# A helical minibinder against MazF

## The strand and its neighbouring loops

The surface we are looking at is a stretch of beta strand and the loops beside it, where backbone groups and hydrophobic side chains lie among charged residues. It belongs to our target, MazF, the toxin of the bacterial MazE/MazF pair.

The target sequence is: MERFVKGDVVVVPFPFSDLSTVKRRPALVVAAPGGDDIILCQITSQQIRDRYAVGITEADFTEGTLRKSSNVRPNRLFSASTNLILYRAGHLNDPAVTSVIDRIIEILQAE

We start from this 71-residue minibinder: NNLSPAEERALVRRVRRFMRFAEKPLKEEKDPALRARLKAGYREEVILFFKEAGASEKLMQKYLAEFDKIN

A model of the two together, with the target as the first chain:
Amino acid sequence: MERFVKGDVVVVPFPFSDLSTVKRRPALVVAAPGGDDIILCQITSQQIRDRYAVGITEADFTEGTLRKSSNVRPNRLFSASTNLILYRAGHLNDPAVTSVIDRIIEILQAE
Amino acid sequence: NNLSPAEERALVRRVRRFMRFAEKPLKEEKDPALRARLKAGYREEVILFFKEAGASEKLMQKYLAEFDKIN
């Protein structure tokens, strides 16, 4: 199975145990610290109410794309096993990835 | 088709970009069972591009036929 790196956009099932009715959710790999786990940041095409969302468009991808313009949600971090990833859907350019990580750092450092 | 000409052009461009992206992972996966599963996953993604956009069946089938030729 392919190894995943920071900047990859991957697709994960939701919920993971019933693929026949599962919604697919895109997520950004923000860290791959080693082993089988990676740190992901949720991506959504829904209208965003929070101030931390980072908009991404087709222009932000170096490879692949998503079905529609979307938002990365730096306040929606989670870790997952790479075994849960259905496939890689693309890769974001370095400026877009940096913008997300800067926003995550901002969130973690806020008082 | 419920799409304006501009919307259809944008959809097709994104679908072609996704299909080009999918070629390398499919070519590089040497295990036939894993490659088939990966191709099925990408095929479902192509279907969703068209279905979510409200595109015609004819347009979708054109691009699925092209996708199915990827080795």
């Amino acid at each position: 199975m392919e190894r995943f790196v920071k900047g990859d956009v991957v697709v994960v099932p939701f919920p993971f145990s019933d693929l026949s009715t599962v919604k697919r959710r895109p997520a950004l790999v923000v860290a791959a610290p080693g082993g089988d786990d990676i740190i992901l940041c949720q991506i959504t095409s829904q209208q965003i109410r929070d101030r931390y969302a980072v908009g991404i468009t087709e222009a932000d991808f170096t490879e692949g794309t998503l079905r529609k313009s979307s938002n990365v949600r730096p306040n929606r971090l989670f870790s997952a096993s790479t075994n849960l990833i259905l496939y890689r859907a693309g890769h974001l350019n370095d400026p877009a990835v940096t913008s997300v990580i800067d926003r995550i750092i901002e969130i973690l450092q806020a008082e | 088709n419920n799409l304006s000409p501009a919307e259809e052009r944008a959809l097709v461009r994104r679908v072609r970009r996704f299909m080009r992206f999918a070629e390398k992972p499919l070519k590089e996966e040497k295990d036939p069972a894993l490659r088939a599963r990966l191709k099925a996953g990408y095929r479902e993604e192509v279907i969703l591009f068209f279905k979510e956009a409200g595109a015609s069946e004819k347009l979708m089938q054109k691009y699925l036929a092209e996708f199915d030729k990827i080795n």

Nobody has measured binding here; every structure and outcome comes from a model that predicts structures.

At the start, the binder's first helix covers target Glu58, the loop around Gly64 and the strand around Ala89. Its second helix faces target Tyr87, Arg24 and Arg67. A script picks the substitutions, and each mutant is made from the running best and compared with it.

## Along the target strand

We begin in the first helix, with binder Phe21 to Asn. This mutant is less likely to bind, by the model. The phenylalanine lies across target Glu63, Gly64 and Arg88 through Gly90, and with asparagine the model cannot place the binder reliably. Presumably this design depends on the ring's broad contact. The starting design remains the running best.

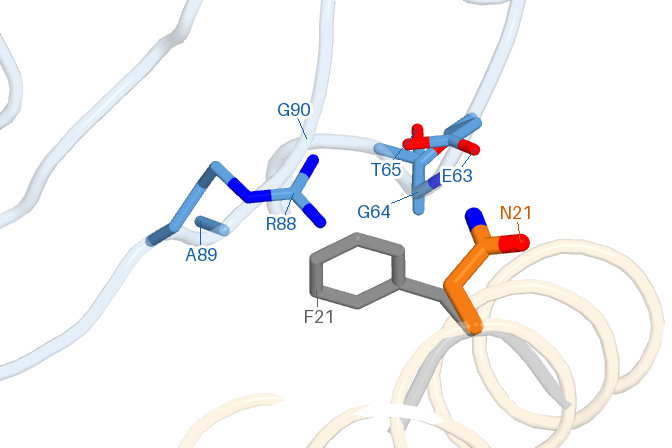
Binder Phe21 (gray) to Asn (orange), laid onto the earlier pose, with target residues including Gly64, Arg88 and Ala89 in blue. These views use one predicted model apiece and draw its polar contacts as dashes; the text counts only contacts that most of the models share.

In the second helix, binder Leu38 to Asn is expected to reduce affinity. Leucine rests against target Tyr87, whereas the mutant has no dependable docked position. A small polar amide is probably a poor partner for that aromatic ring, and the substitution is dropped.

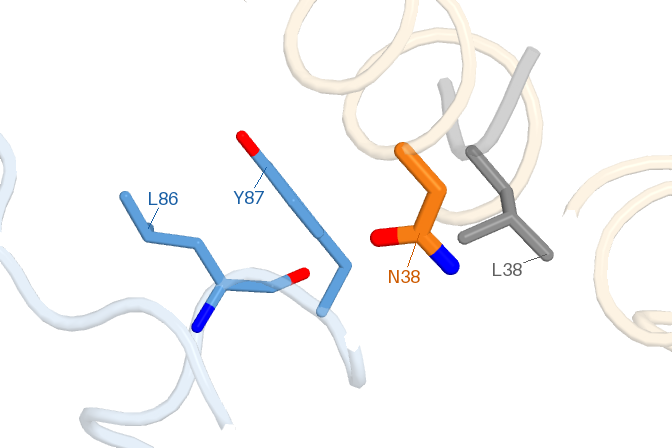
Binder Leu38 to Asn, beside target Leu86 and Tyr87.

At the same position, binder Leu38 to Tyr makes the design far more likely to bind, by the model. Tyrosine keeps the contact with target Tyr87 and also reaches Leu86. Elsewhere, binder Glu29 gains a salt bridge to target Arg3, and binder Arg37 gains hydrogen bonds to the target backbone at Asn83 and Ile85. The first helix gives up some contacts with target Glu58 and Phe61.

The larger ring seems to seat the second helix better along the strand, which would also explain why the small amide does poorly. This mutant becomes the running best, so Tyr38 is carried forward.

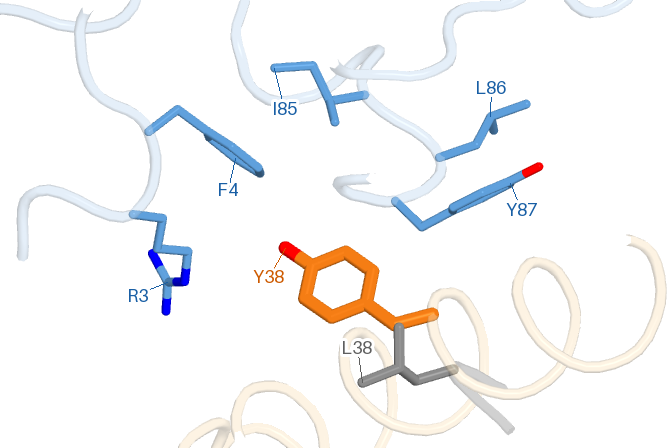
Binder Leu38 to Tyr, with target Arg3, Phe4, Ile85, Leu86 and Tyr87.

## Facing target Arg67

Farther along the second helix, binder Glu52 to Arg is expected to reduce affinity sharply. Glutamate lies against target Arg67 and forms a salt bridge with it; with arginine, no convincing complex emerges. The likely reason is that an attraction has become a repulsion between positive charges.

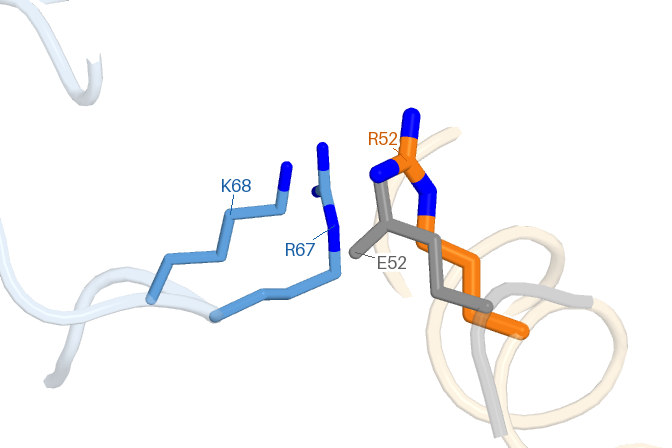
Binder Glu52 to Arg, near target Arg67 and Lys68.

What about binder Glu52 to Asn? By the model, this mutant is also much less likely to bind. Asparagine only grazes target Arg67, and the salt bridge is gone. Binder Glu45 also shifts its packing from target Tyr87 to Arg67. Since a neutral residue suffers too, repulsion alone is an incomplete explanation, and the negative charge itself appears to matter. Glu52 stays.

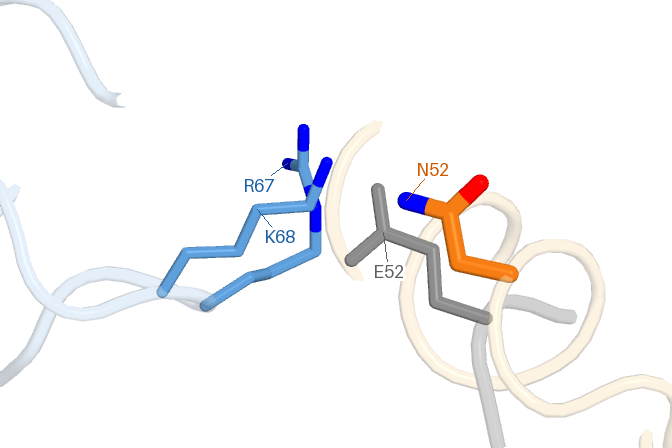
Binder Glu52 to Asn, with target Arg67 and Lys68.

## The length of the second helix

Near the start of this helix, binder Leu34 to Ile is expected to reduce affinity. Leucine leans on target Arg3, which isoleucine scarcely reaches. The two are isomers, but isoleucine branches closer to the backbone, so shape is a plausible cause. We keep Leu34.

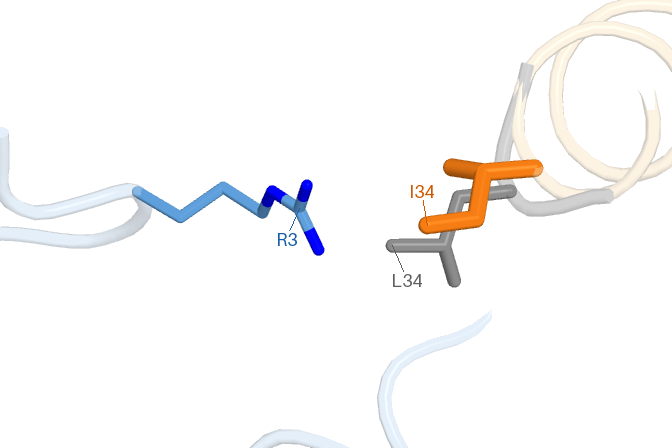
Binder Leu34 to Ile, next to target Arg3.

In the middle of the helix, binder Gly41 to Leu gives a mutant that the model finds far less likely to bind. Glycine makes only glancing contact with target Tyr87, while leucine presses against both Leu86 and Tyr87. The first helix recovers contacts with target Glu58 and Phe61, but binder Glu29 loses its salt bridge and binder Arg37 its backbone hydrogen bonds. The added bulk may wedge the helix out of position, so more local contact need not help. Gly41 stays.

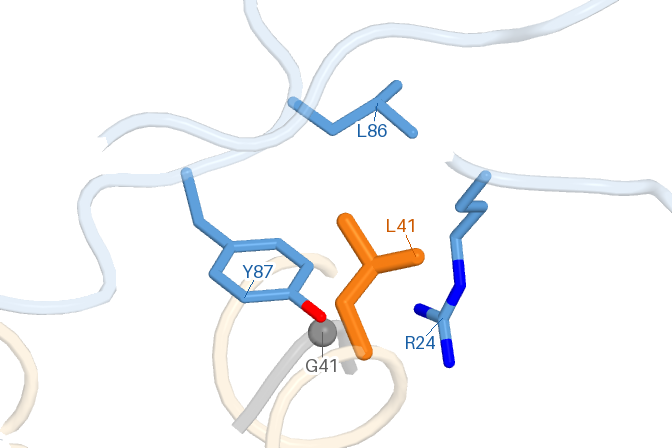
Binder Gly41 to Leu, among target Arg24, Leu86 and Tyr87.

Two turns along, binder Leu48 to Arg is expected to reduce affinity. Leucine sits against target Arg67. Arginine preserves that contact but brings a positive charge close to target Arg24 and Arg67, and the resulting repulsion probably accounts for the loss. The running best is unchanged.

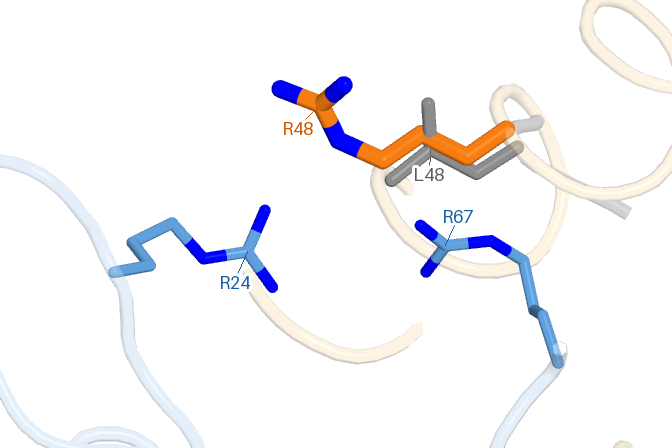
Binder Leu48 to Arg, with target Arg24 and Arg67.

With binder Arg37 to Leu, binding becomes much less likely, by the model. This arginine touches target Leu86 and hydrogen-bonds to the backbone of target Asn83 and Ile85. With leucine, the binder's placement becomes uncertain. A leucine side chain offers hydrophobic surface but cannot donate hydrogen bonds, which suggests that those bonds help anchor the helix. We keep Arg37.

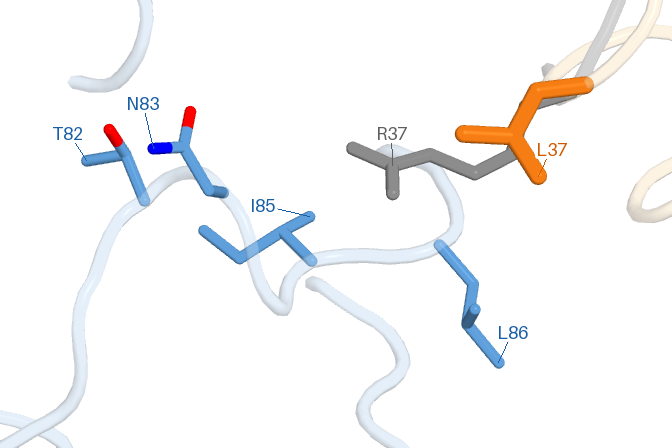
Binder Arg37 to Leu, beside target Thr82, Asn83, Ile85 and Leu86.

Next comes binder Leu48 to Phe, and a large reduction in affinity is expected. The ring meets target Arg67, as leucine does, but binder Glu52, one turn away, loses both its packing and its salt bridge with that arginine. The ring may crowd out the charge pair, a reading that fits the Glu52 mutants. Leu48 stays.

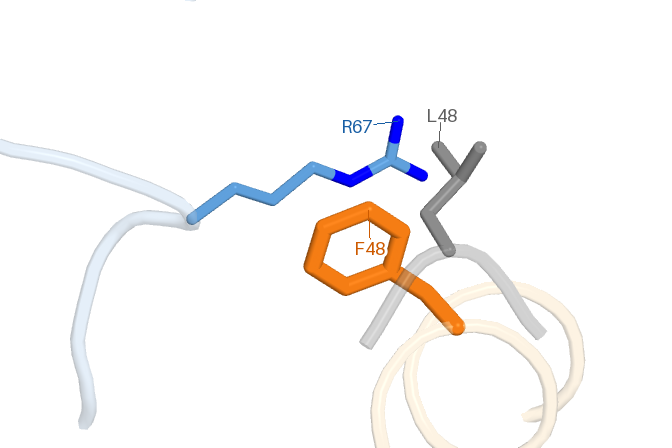
Binder Leu48 to Phe, alongside target Arg67.

Back in the middle of the helix, binder Gly41 to Ser is far less likely to bind, by the model. Where glycine just brushes target Tyr87, serine settles against it and hydrogen-bonds to the backbone of target Leu86. The first helix gains contacts too, yet binder Tyr38 loses its contact with target Tyr87. These changes do not readily explain so large a drop. Taken with the leucine mutant, they suggest there is little room for a side chain, and we keep glycine.

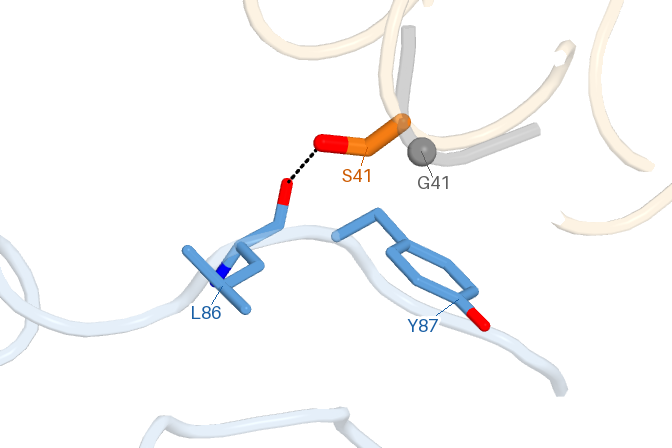
Binder Gly41 to Ser, with target Leu86 and Tyr87.

Next door, binder Tyr42 to Leu is expected to reduce affinity greatly. Tyrosine sets its ring against target Tyr87 and hydrogen-bonds to the backbone of target Arg88. Leucine has neither ring nor hydroxyl, and the model finds no trustworthy arrangement for the mutant. Either loss could be responsible, and the substitution is discarded.

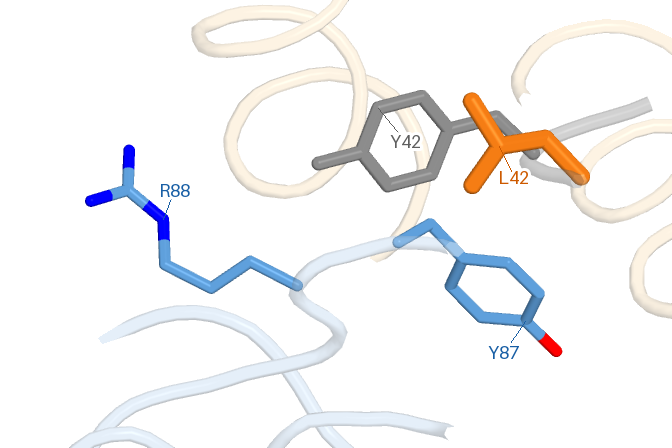
Binder Tyr42 to Leu, facing target Tyr87 and Arg88.

## Around the target backbone from Asn83 to Gly90

In the first helix, binder Phe21 to Asn comes up again, now in the design carrying Tyr38. This time the mutant is more likely to bind, by the model. The ring's broad coverage gives way to a smaller contact with target Gly64, plus hydrogen bonds to target Arg88 and to the backbone of Arg88 and Ala89. Binder Arg13 regains its salt bridge to target Glu58, binder Arg17 settles against that glutamate, and binder Arg14 bonds to the backbone of target Leu66.

Notice that the two backgrounds differ only at binder position 38. Perhaps Tyr38 holds the binder steadily enough for asparagine's hydrogen bonds, which need precise geometry, to pay off. Asn21 joins Tyr38 in the running best.

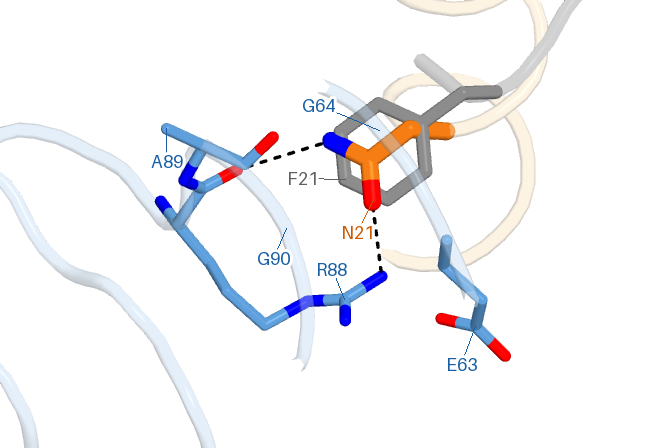
Binder Phe21 to Asn, with target Glu63, Gly64, Arg88, Ala89 and Gly90.

On the second helix, binder Arg37 to Phe is expected to reduce affinity steeply. Arginine still bonds to the backbone of target Asn83 and Ile85, and without it the model cannot settle on a complex. Both an aliphatic and an aromatic replacement fare badly, pointing again to the hydrogen bonds. Arg37 remains.

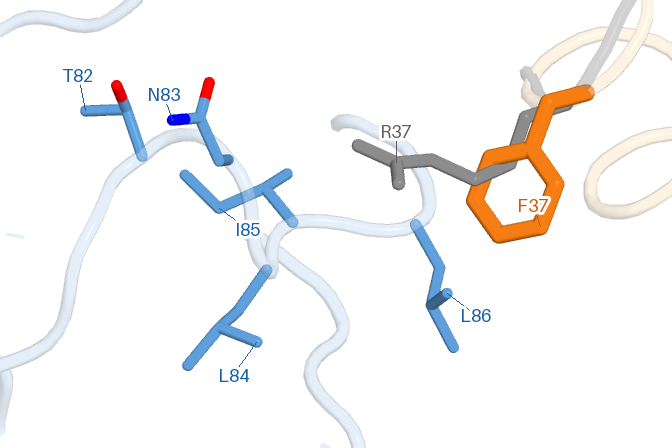
Binder Arg37 to Phe, laid onto the earlier pose, beside target Thr82 through Leu86.

For binder Tyr42 to Met, the model makes binding far less likely. Methionine maintains contact with target Tyr87 but loses tyrosine's packing and backbone hydrogen bond at target Arg88. A new contact between binder Tyr38 and target Phe4 does not compensate. As with leucine, hydrophobic character alone seems insufficient, so we retain Tyr42.

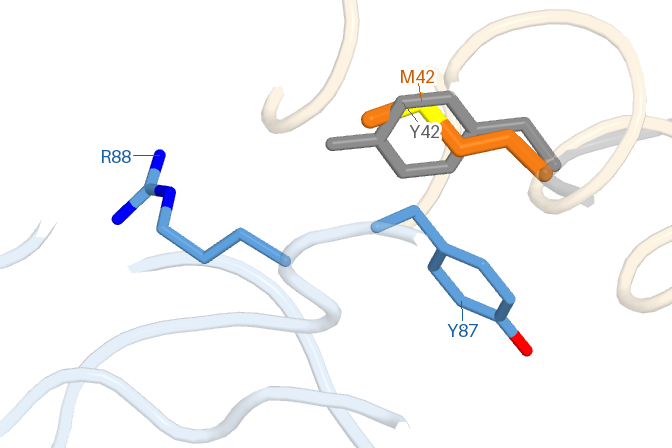
Binder Tyr42 to Met, near target Tyr87 and Arg88.

## Between target Arg67 and Tyr87

One turn farther along, binder Glu45 to Arg is expected to reduce affinity by a wide margin. Glutamate lies against target Arg67, forms a salt bridge with it and hydrogen-bonds to target Tyr87. The mutant has no reliable placement, probably because it directs a positive charge into an already positive patch. Glu45 is kept.

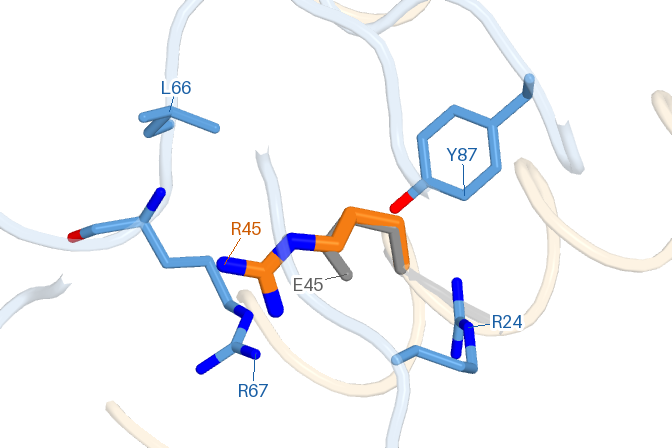
Binder Glu45 to Arg, laid onto the earlier pose, with target Arg24, Leu66, Arg67 and Tyr87.

## The third helix

In the third helix, binder Phe67 to Leu is expected to enhance affinity. Neither side chain makes a lasting contact with the target, so the contacts do not explain the gain. A change in the binder's own packing is possible, but that is a guess. Leu67 is carried into the running best.

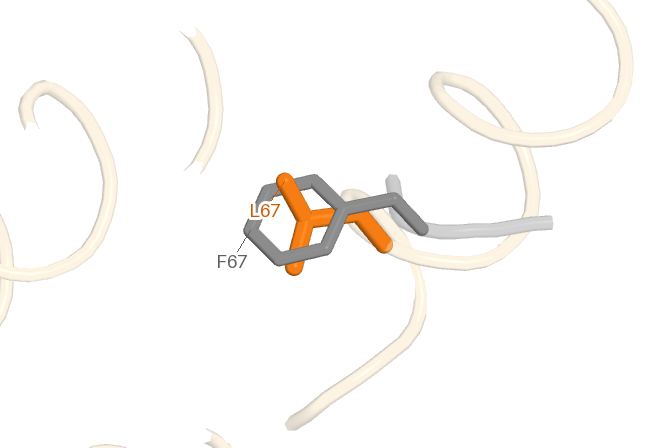
Binder Phe67 to Leu, with no target residue close enough to be drawn.

## The whole interface

The overall best design combines binder Leu38 to Tyr, Phe21 to Asn and Phe67 to Leu. By the model, it is far more likely to bind than the starting design, and its interface is predicted with confidence.

Its sequence is: NNLSPAEERALVRRVRRFMRNAEKPLKEEKDPALRARYKAGYREEVILFFKEAGASEKLMQKYLAELDKIN

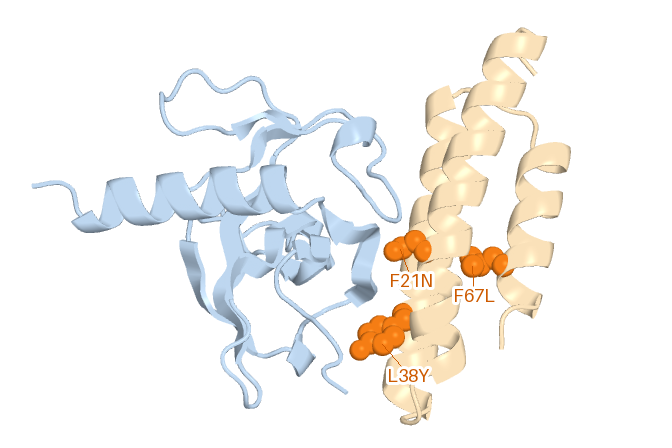
The final complex, with the target in pale blue, the binder in pale orange and the side chains that differ from the start as orange spheres.

So what does this target want from a binder? Along target Asn83 to Ala89, the predictions favor aromatic packing together with hydrogen bonds to the backbone. On the binder, that means a hydrogen-bond donor with arginine's reach at 37, a tyrosine at 38 against target Leu86, and a tyrosine at 42 spanning target Tyr87 and Arg88. Asparagine at binder position 21 extends this network, though it is favored only with Tyr38 present.

Around target Arg67, the predictions favor glutamates at binder positions 45 and 52, with leucine between them at 48. They also prefer leucine at binder position 34 and, away from the interface, at 67. Binder Arg13, Arg14 and Arg17 engage target Glu58 and the following loop, but no mutant tests them.

The things to avoid on the binder, by these predictions, are positive charge facing target Arg24 and Arg67, a bulky ring at 48, and purely hydrophobic replacements at 37 or 42. At 41, where even serine is costly, the predictions favor glycine.